# Designing a minibinder against enamine deaminase RidA

This site on the enamine deaminase RidA poses a mixed chemical problem. Helices and loops present small, mostly nonpolar residues beside charged and polar ones, so a binder must cover the former while compensating the latter for any water it displaces. Our binder is a 65-residue miniprotein that faces the site with β-strands.

Target sequence: MPLLRKQYPDIAPAGPTYSRSVIAGNMMFISGCTARGTDSQGKSMLEQLDVTLGRLVAVAAAEGAGPGSFAKITCFVTSIADYQLDSDRLEELFATHFQEEYPANSLIEISALAEPGLDVEVEAVVILE

Starting binder: GSDTVEITLDDKTFTVEVPNATVLKVNKVSKRIALLYVKTDDGRRLFKVYRLDEDGNLQPPRVYR

Folding the sequences together gives this model.
């Protein structure tokens, strides 16, 4: 099975050691997105999450998939306390971006992300038609 | 009813009409791409992707359920 490896530089920064997405048949693997290079870098965790989820949805849309096609995400955060500080806003963000058709999800606390001011990174698996 | 929103991409502003629907959220993810989360008058949720082409024209949106 050939793998398709793609970059989407007008959506999220490209890096030298990864593909933004790898497609194997109808499965699309999206490298972790962050708020890197946006006005949200250095802002609150949920402000960063909003941009991060938007980037994931945009990358999937470039391949013809909508928000309801997300099978799995993994959320890496520098502070679970900050992630859960405003639970109503958190629920609103997920409901809006995934249109209440939620993917499977893992939440993991980590010590740091790649650049100063980054507090959340989310990777995804999407099912293509 | 219909809704109207403004989208700013690459410092250009476009007025977008969404017939028989309400725009729930506009998310600008890059200089050239905006996402619209939409609820139709009959309650269906749609997702529209607007792209600015290389000539500065807003392409017709792609629509997803």
């Amino acid at each position: 099975m050939p793998l398709l490896r793609k970059q989407y530089p007008d959506i999220a920064p490209a890096g030298p050691t990864y593909s933004r997405s790898v497609i194997a048949g109808n499965m699309m693997f999206i490298s972790g997105c962050t708020a890197r290079g946006t006005d949200s870098q250095g802002k609150s965790m949920l402000e960063q999450l909003d941009v991060t989820l938007g980037r994931l949805v945009a990358v999937a849309a470039a391949e013809g998939a909508g928000p309801g096609s997300f099978a799995k995400i993994t959320c890496f955060v520098t502070s679970i306390a900050d992630y859960q500080l405003d639970s109503d806003r958190l629920e609103e963000l997920f409901a809006t971006h995934f249109q209440e058709e939620y993917p499977a999800n893992s939440l993991i606390e980590i010590s740091a992300l790649a650049e100063p001011g980054l507090d959340v990174e989310v990777e995804a698996v999407v099912i293509l038609e | 009813g219909s809704d109207t929103v403004e989208i700013t991409l690459d410092d250009k502003t476009f007025t977008v009409e969404v017939p028989n629907a309400t725009v729930l959220k506009v998310n600008k993810v890059s200089k050239r791409i905006a996402l619209l989360y939409v609820k139709t008058d009959d309650g269906r949720r749609l997702f529209k992707v607007y792209r600015l082409d290389e000539d500065g024209n807003l392409q017709p949106p792609r629509v997803y359920r």

All structures and binding effects here are computed predictions rather than measurements. Each mutant is compared with the baseline, the best design so far, and every replacement is in the binder.

1. N27F scores far below the baseline. Binder N27, on strand 3, only grazes target D50, G54 and H97, and the mutant cannot be placed reliably. A large nonpolar ring may fit poorly in this partly polar spot.

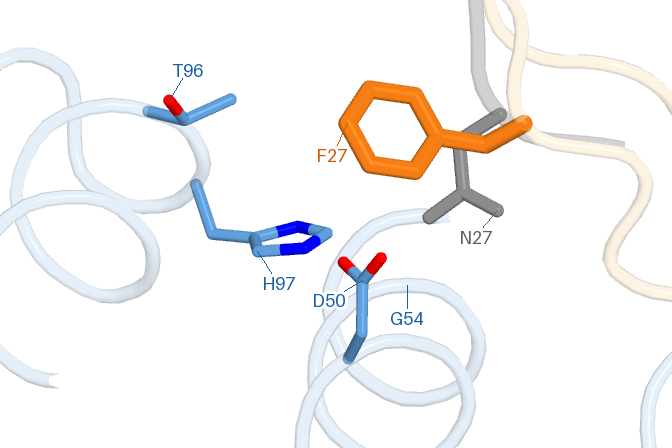
N27F near target D50, G54 and H97, with the old side chain gray, the new one orange and target residues blue. Each close-up shows one of several predicted models, with close polar atoms joined by dashes; only those that persist from model to model count as bonds in the text.

2. Y64R brings a large predicted loss. The strand 6 tyrosine lies against target A61, G64, A65 and G66 and hydrogen-bonds to the A61 backbone. The arginine mutant's placement is uncertain, but a flexible, charged chain seems a poor substitute for a ring over such small residues.

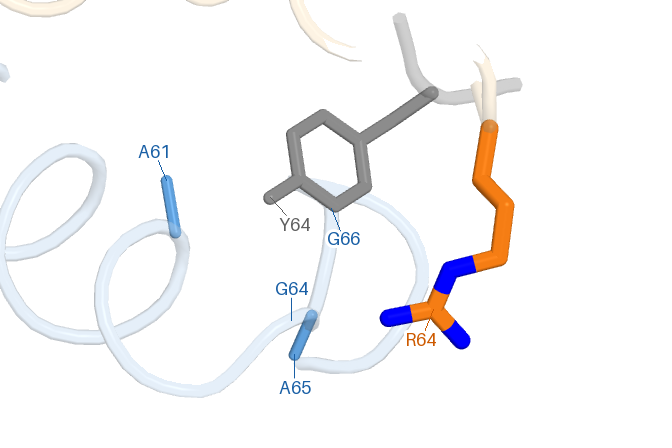
Y64R laid onto the earlier pose, beside target A61, G64, A65 and G66.

3. F47M comes out ahead in the prediction and joins the baseline. Both side chains reach from strand 5 to target V57 and P67, where flexible methionine may fit more comfortably. Elsewhere, binder V29 trades target G54 for I11, binder R45 settles against target E100, and binder R65 gains a salt bridge to target E101.

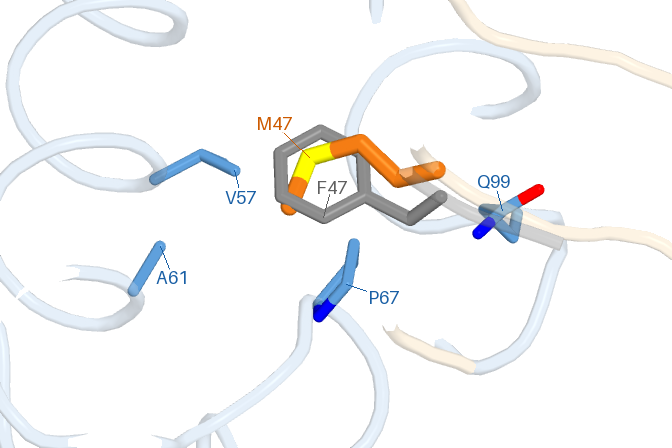
F47M with target V57, A61, P67 and Q99.

4. V29Y with R45Y is predicted to bind far worse. In the baseline, V29 on strand 3 touches target I11, R55 and A58, while R45 on strand 5 meets target Q99 and forms a salt bridge with E100. No dependable complex emerges; added bulk, lost charge or both could be responsible.

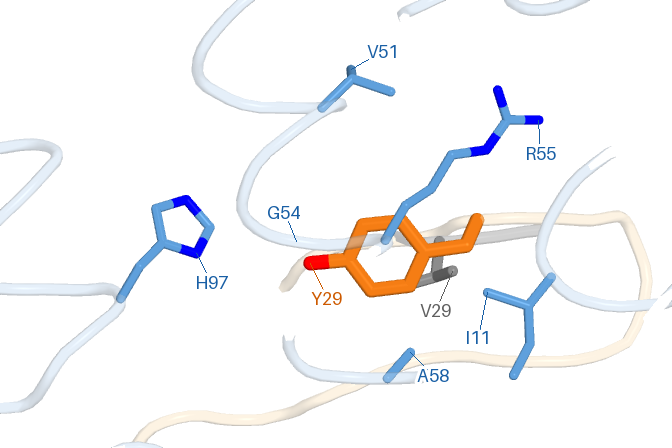
V29Y among target I11, G54, R55 and A58.

5. Y64F gives a predicted gain and is kept. The ring still covers target A61 and G64 through G66, but the hydroxyl and its hydrogen bond are gone, and binder R62 now bonds to the target's A61 backbone. The ring appears to be the useful part of this side chain.

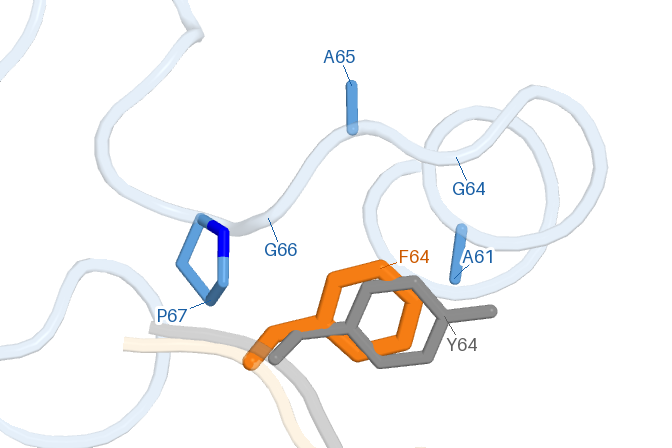
Y64F beside target A61 and G64 through P67.

6. Y37T with R51H falls far behind in the prediction. On strand 4, threonine keeps target T96 but loses tyrosine's packing and hydrogen bond with H97. On strand 5, histidine turns a salt bridge to target D10 into a hydrogen bond. Either change could be costly, and this mutant cannot separate them.

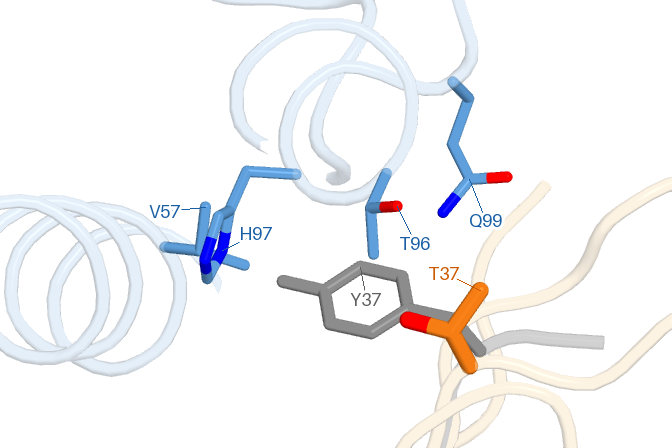
Y37T with target V57, T96, H97 and Q99.

7. F64R is expected to reduce affinity sharply. Arginine leaves the patch around target A61 and G64 and merely brushes G68 and S69, while binder N27 and R62 lose hydrogen bonds. As in mutant 2, arginine seems unable to do the ring's job.

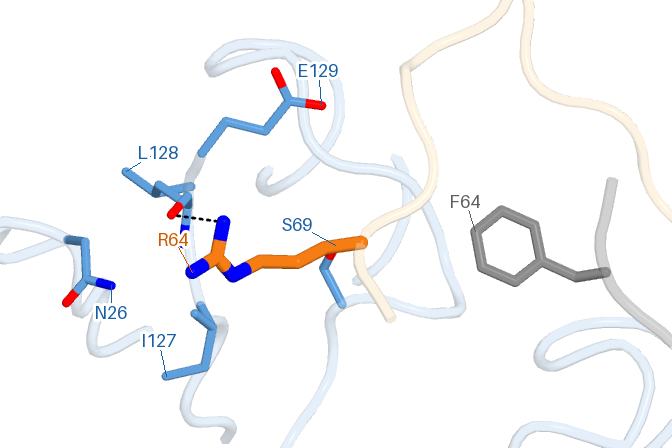
F64R with the old binder laid onto the new pose, near target N26, S69 and I127 through E129.

8. Y37R scores below the baseline. Arginine retains contact with target T96 and H97 and adds hydrogen bonds to their backbones, but binder L46 loses its backbone bond to target Q99. New hydrogen bonds need not help, and here they may fail to repay the cost of desolvating a charge.

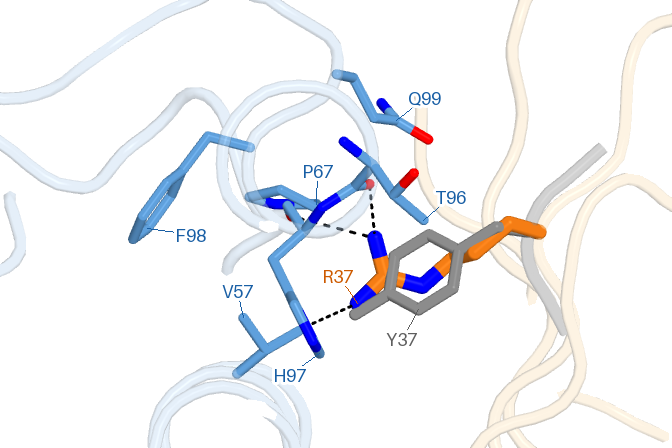
Y37R beside target T96 through Q99.

9. Y37F with R45F produces a predicted loss. Both rings preserve the earlier packing, yet the hydrogen bond from position 37 to target H97 and the salt bridge from position 45 to target E100 disappear. At least one of these polar links probably matters.

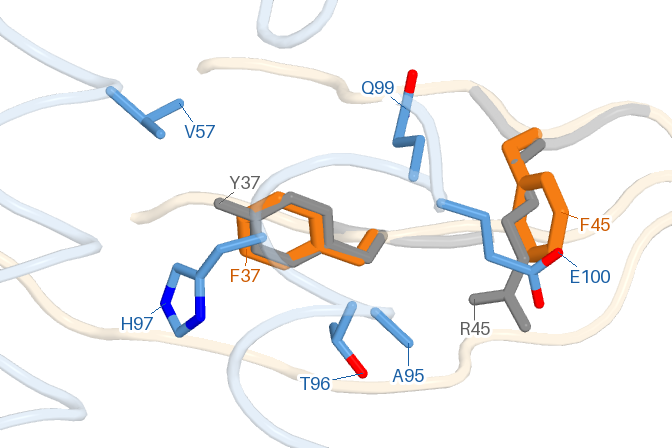
Y37F and R45F with target T96, H97, Q99 and E100.

10. L35R is predicted to bind much worse. The strand 4 leucine rests on target G54 and V57, and the mutant has no trustworthy bound arrangement. A charge buried against this nonpolar helix face would probably lack a partner.

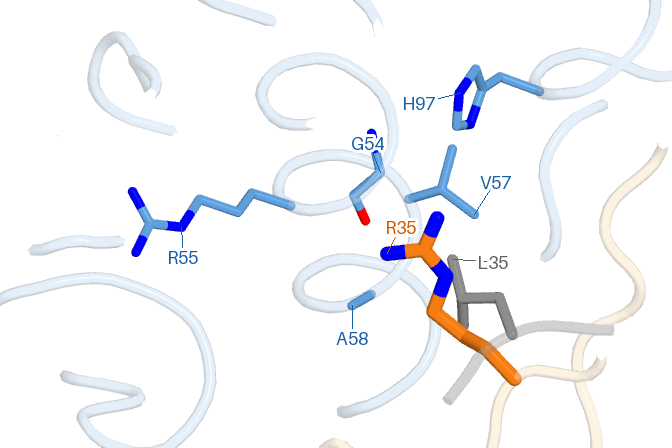
L35R near target G54, R55, V57 and A58.

11. N27Q with K31D is expected to enhance affinity, and both replacements enter the baseline. Binder N27 hydrogen-bonds to target D50 and touches H97; the longer glutamine bonds to both the side chain and backbone of D50. Binder position 31, in a loop, makes no lasting target contact before or after. Glutamine offers the visible explanation, but its effect is not isolated.

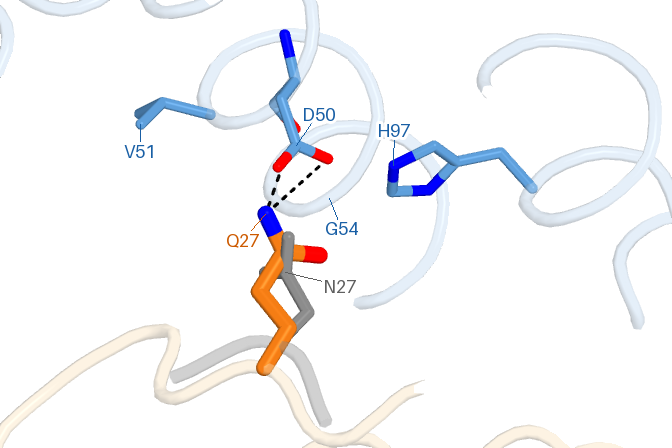
N27Q with target D50, V51, G54 and H97.

12. K25I with M47Q scores far below the baseline. The first removes the strand 3 lysine that pairs with target D50, and the second puts a polar amide where methionine meets target V57 and P67. Both are plausible penalties, though the modelled complex is too uncertain to show either.

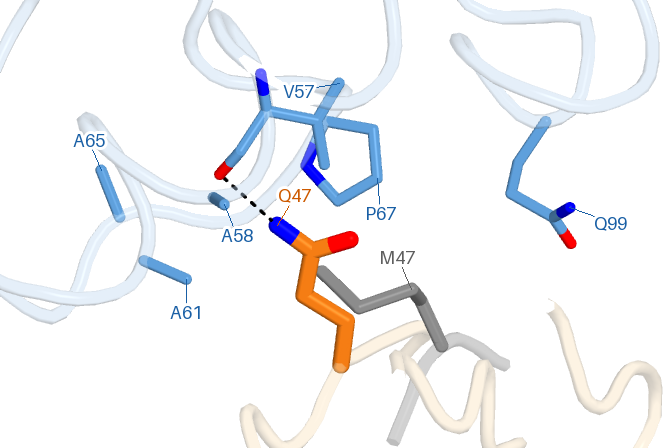
M47Q near target V57, A61, P67 and Q99.

13. F64D leads to a large predicted loss. The ring's contacts with target A61 and G64 through G66 vanish, and aspartate finds no stable partner. A short carboxylate probably prefers water to this uncharged surface.

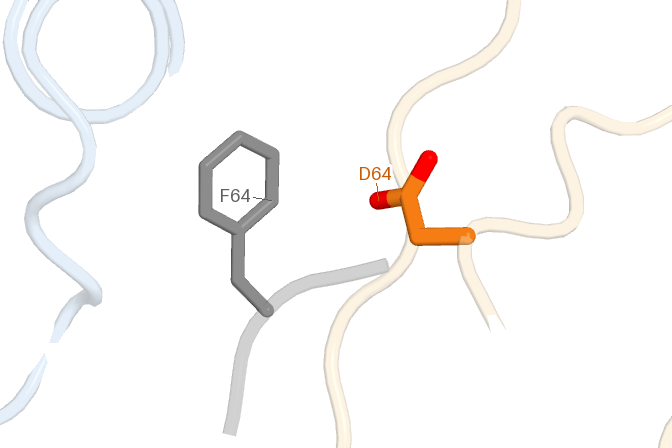
F64D, with the old binder laid onto the new pose.

14. Y37R with R62V comes out behind in the prediction. Arginine again bonds to the backbones of target T96 and H97, now without a bond to the histidine side chain. On strand 6, valine gives up only glancing contacts with target A61, A62 and G64. The result resembles Y37R alone, so it says little about R62V.

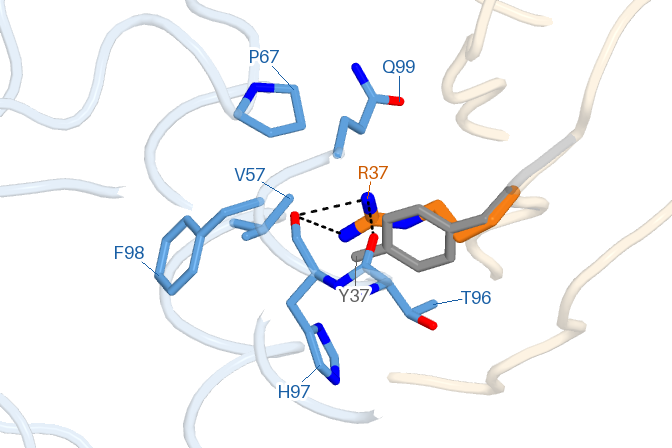
Y37R with target V57, P67, T96 and H97.

15. Y37T with F64Y is expected to reduce affinity greatly. Threonine again loses target H97, while tyrosine keeps the phenylalanine's contacts and adds target P67. Mutant 5 already favors phenylalanine, and the steep drop shared with mutant 6 casts suspicion on threonine too, although it is never tested alone.

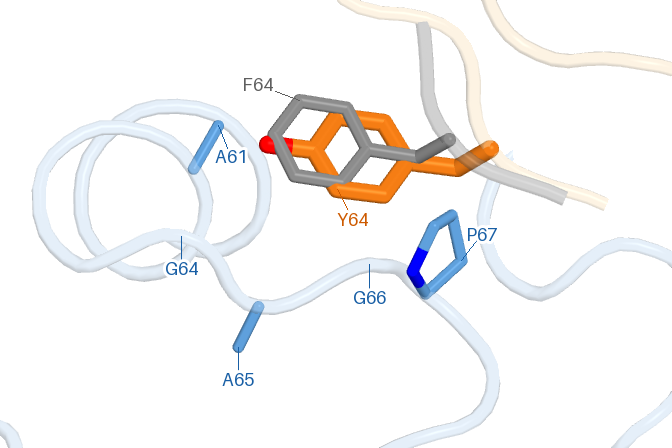
F64Y beside target A61 and G64 through P67.

16. K25Y with Y37K lands far behind in the prediction. At binder position 25, a hydrogen bond replaces the salt bridge to target D50. At 37, lysine bonds to the backbones of target T96 and H97 instead of the histidine side chain. Binder R45 also stops packing against target E100, so several changes may contribute.

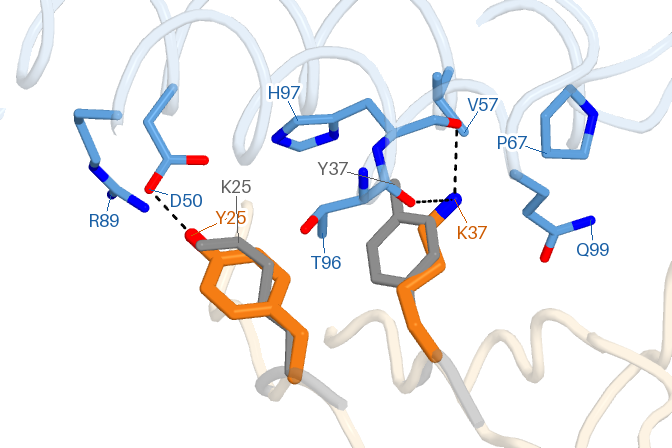
K25Y and Y37K with target D50, R89, T96 and H97.

17. F64T is predicted to bind far worse. Threonine holds none of the ring's contacts, and binder V29 and I33 both slip away from target I11. Since threonine is neutral, charge alone cannot explain the losses at position 64; the missing ring is the likelier common cause.

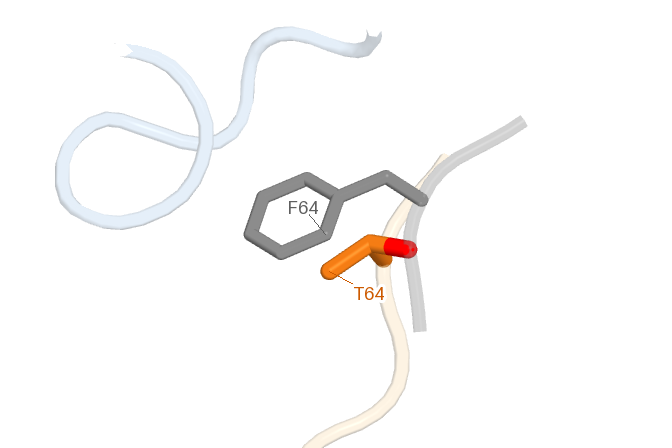
F64T, with the old binder laid onto the new pose.

The best design is mutant 11, which carries N27Q, K31D, F47M and Y64F. It is predicted to bind far better than the starting binder, and its interface is modelled with confidence.

Final binder: GSDTVEITLDDKTFTVEVPNATVLKVQKVSDRIALLYVKTDDGRRLMKVYRLDEDGNLQPPRVFR

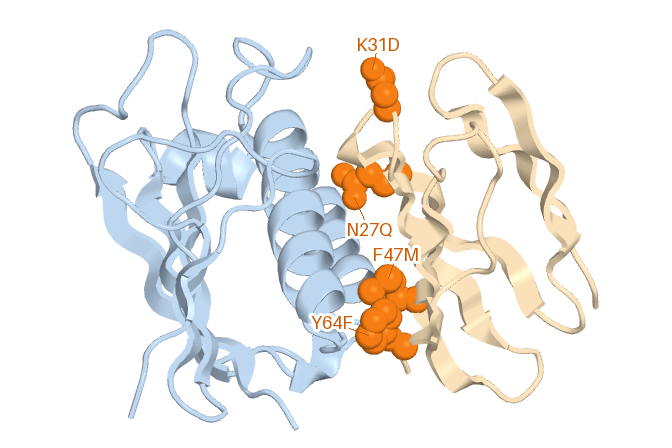
The final complex, with the target pale blue, the binder pale orange and side chains that differ from the start as orange spheres.

Against RidA's small and hydrophobic residues, the predictions favor nonpolar binder side chains: phenylalanine at 64 over target A61 and G64 through G66, methionine at 47 on target V57 and P67, and leucine at 35 on target G54 and V57. Binder V29 and I33 extend this surface to target I11.

Around that surface, they favor matched polar partners: binder Y37 with target H97, binder K25 and Q27 with target D50, binder R45 with target E100, and binder R51 with target D10. Support for the salt bridges and for Q27 is less direct, because it comes from paired replacements. The predictions argue against arginine or small polar residues at 64, arginine at 35, phenylalanine at 27, and giving up the tyrosine at 37, even in exchange for extra hydrogen bonds.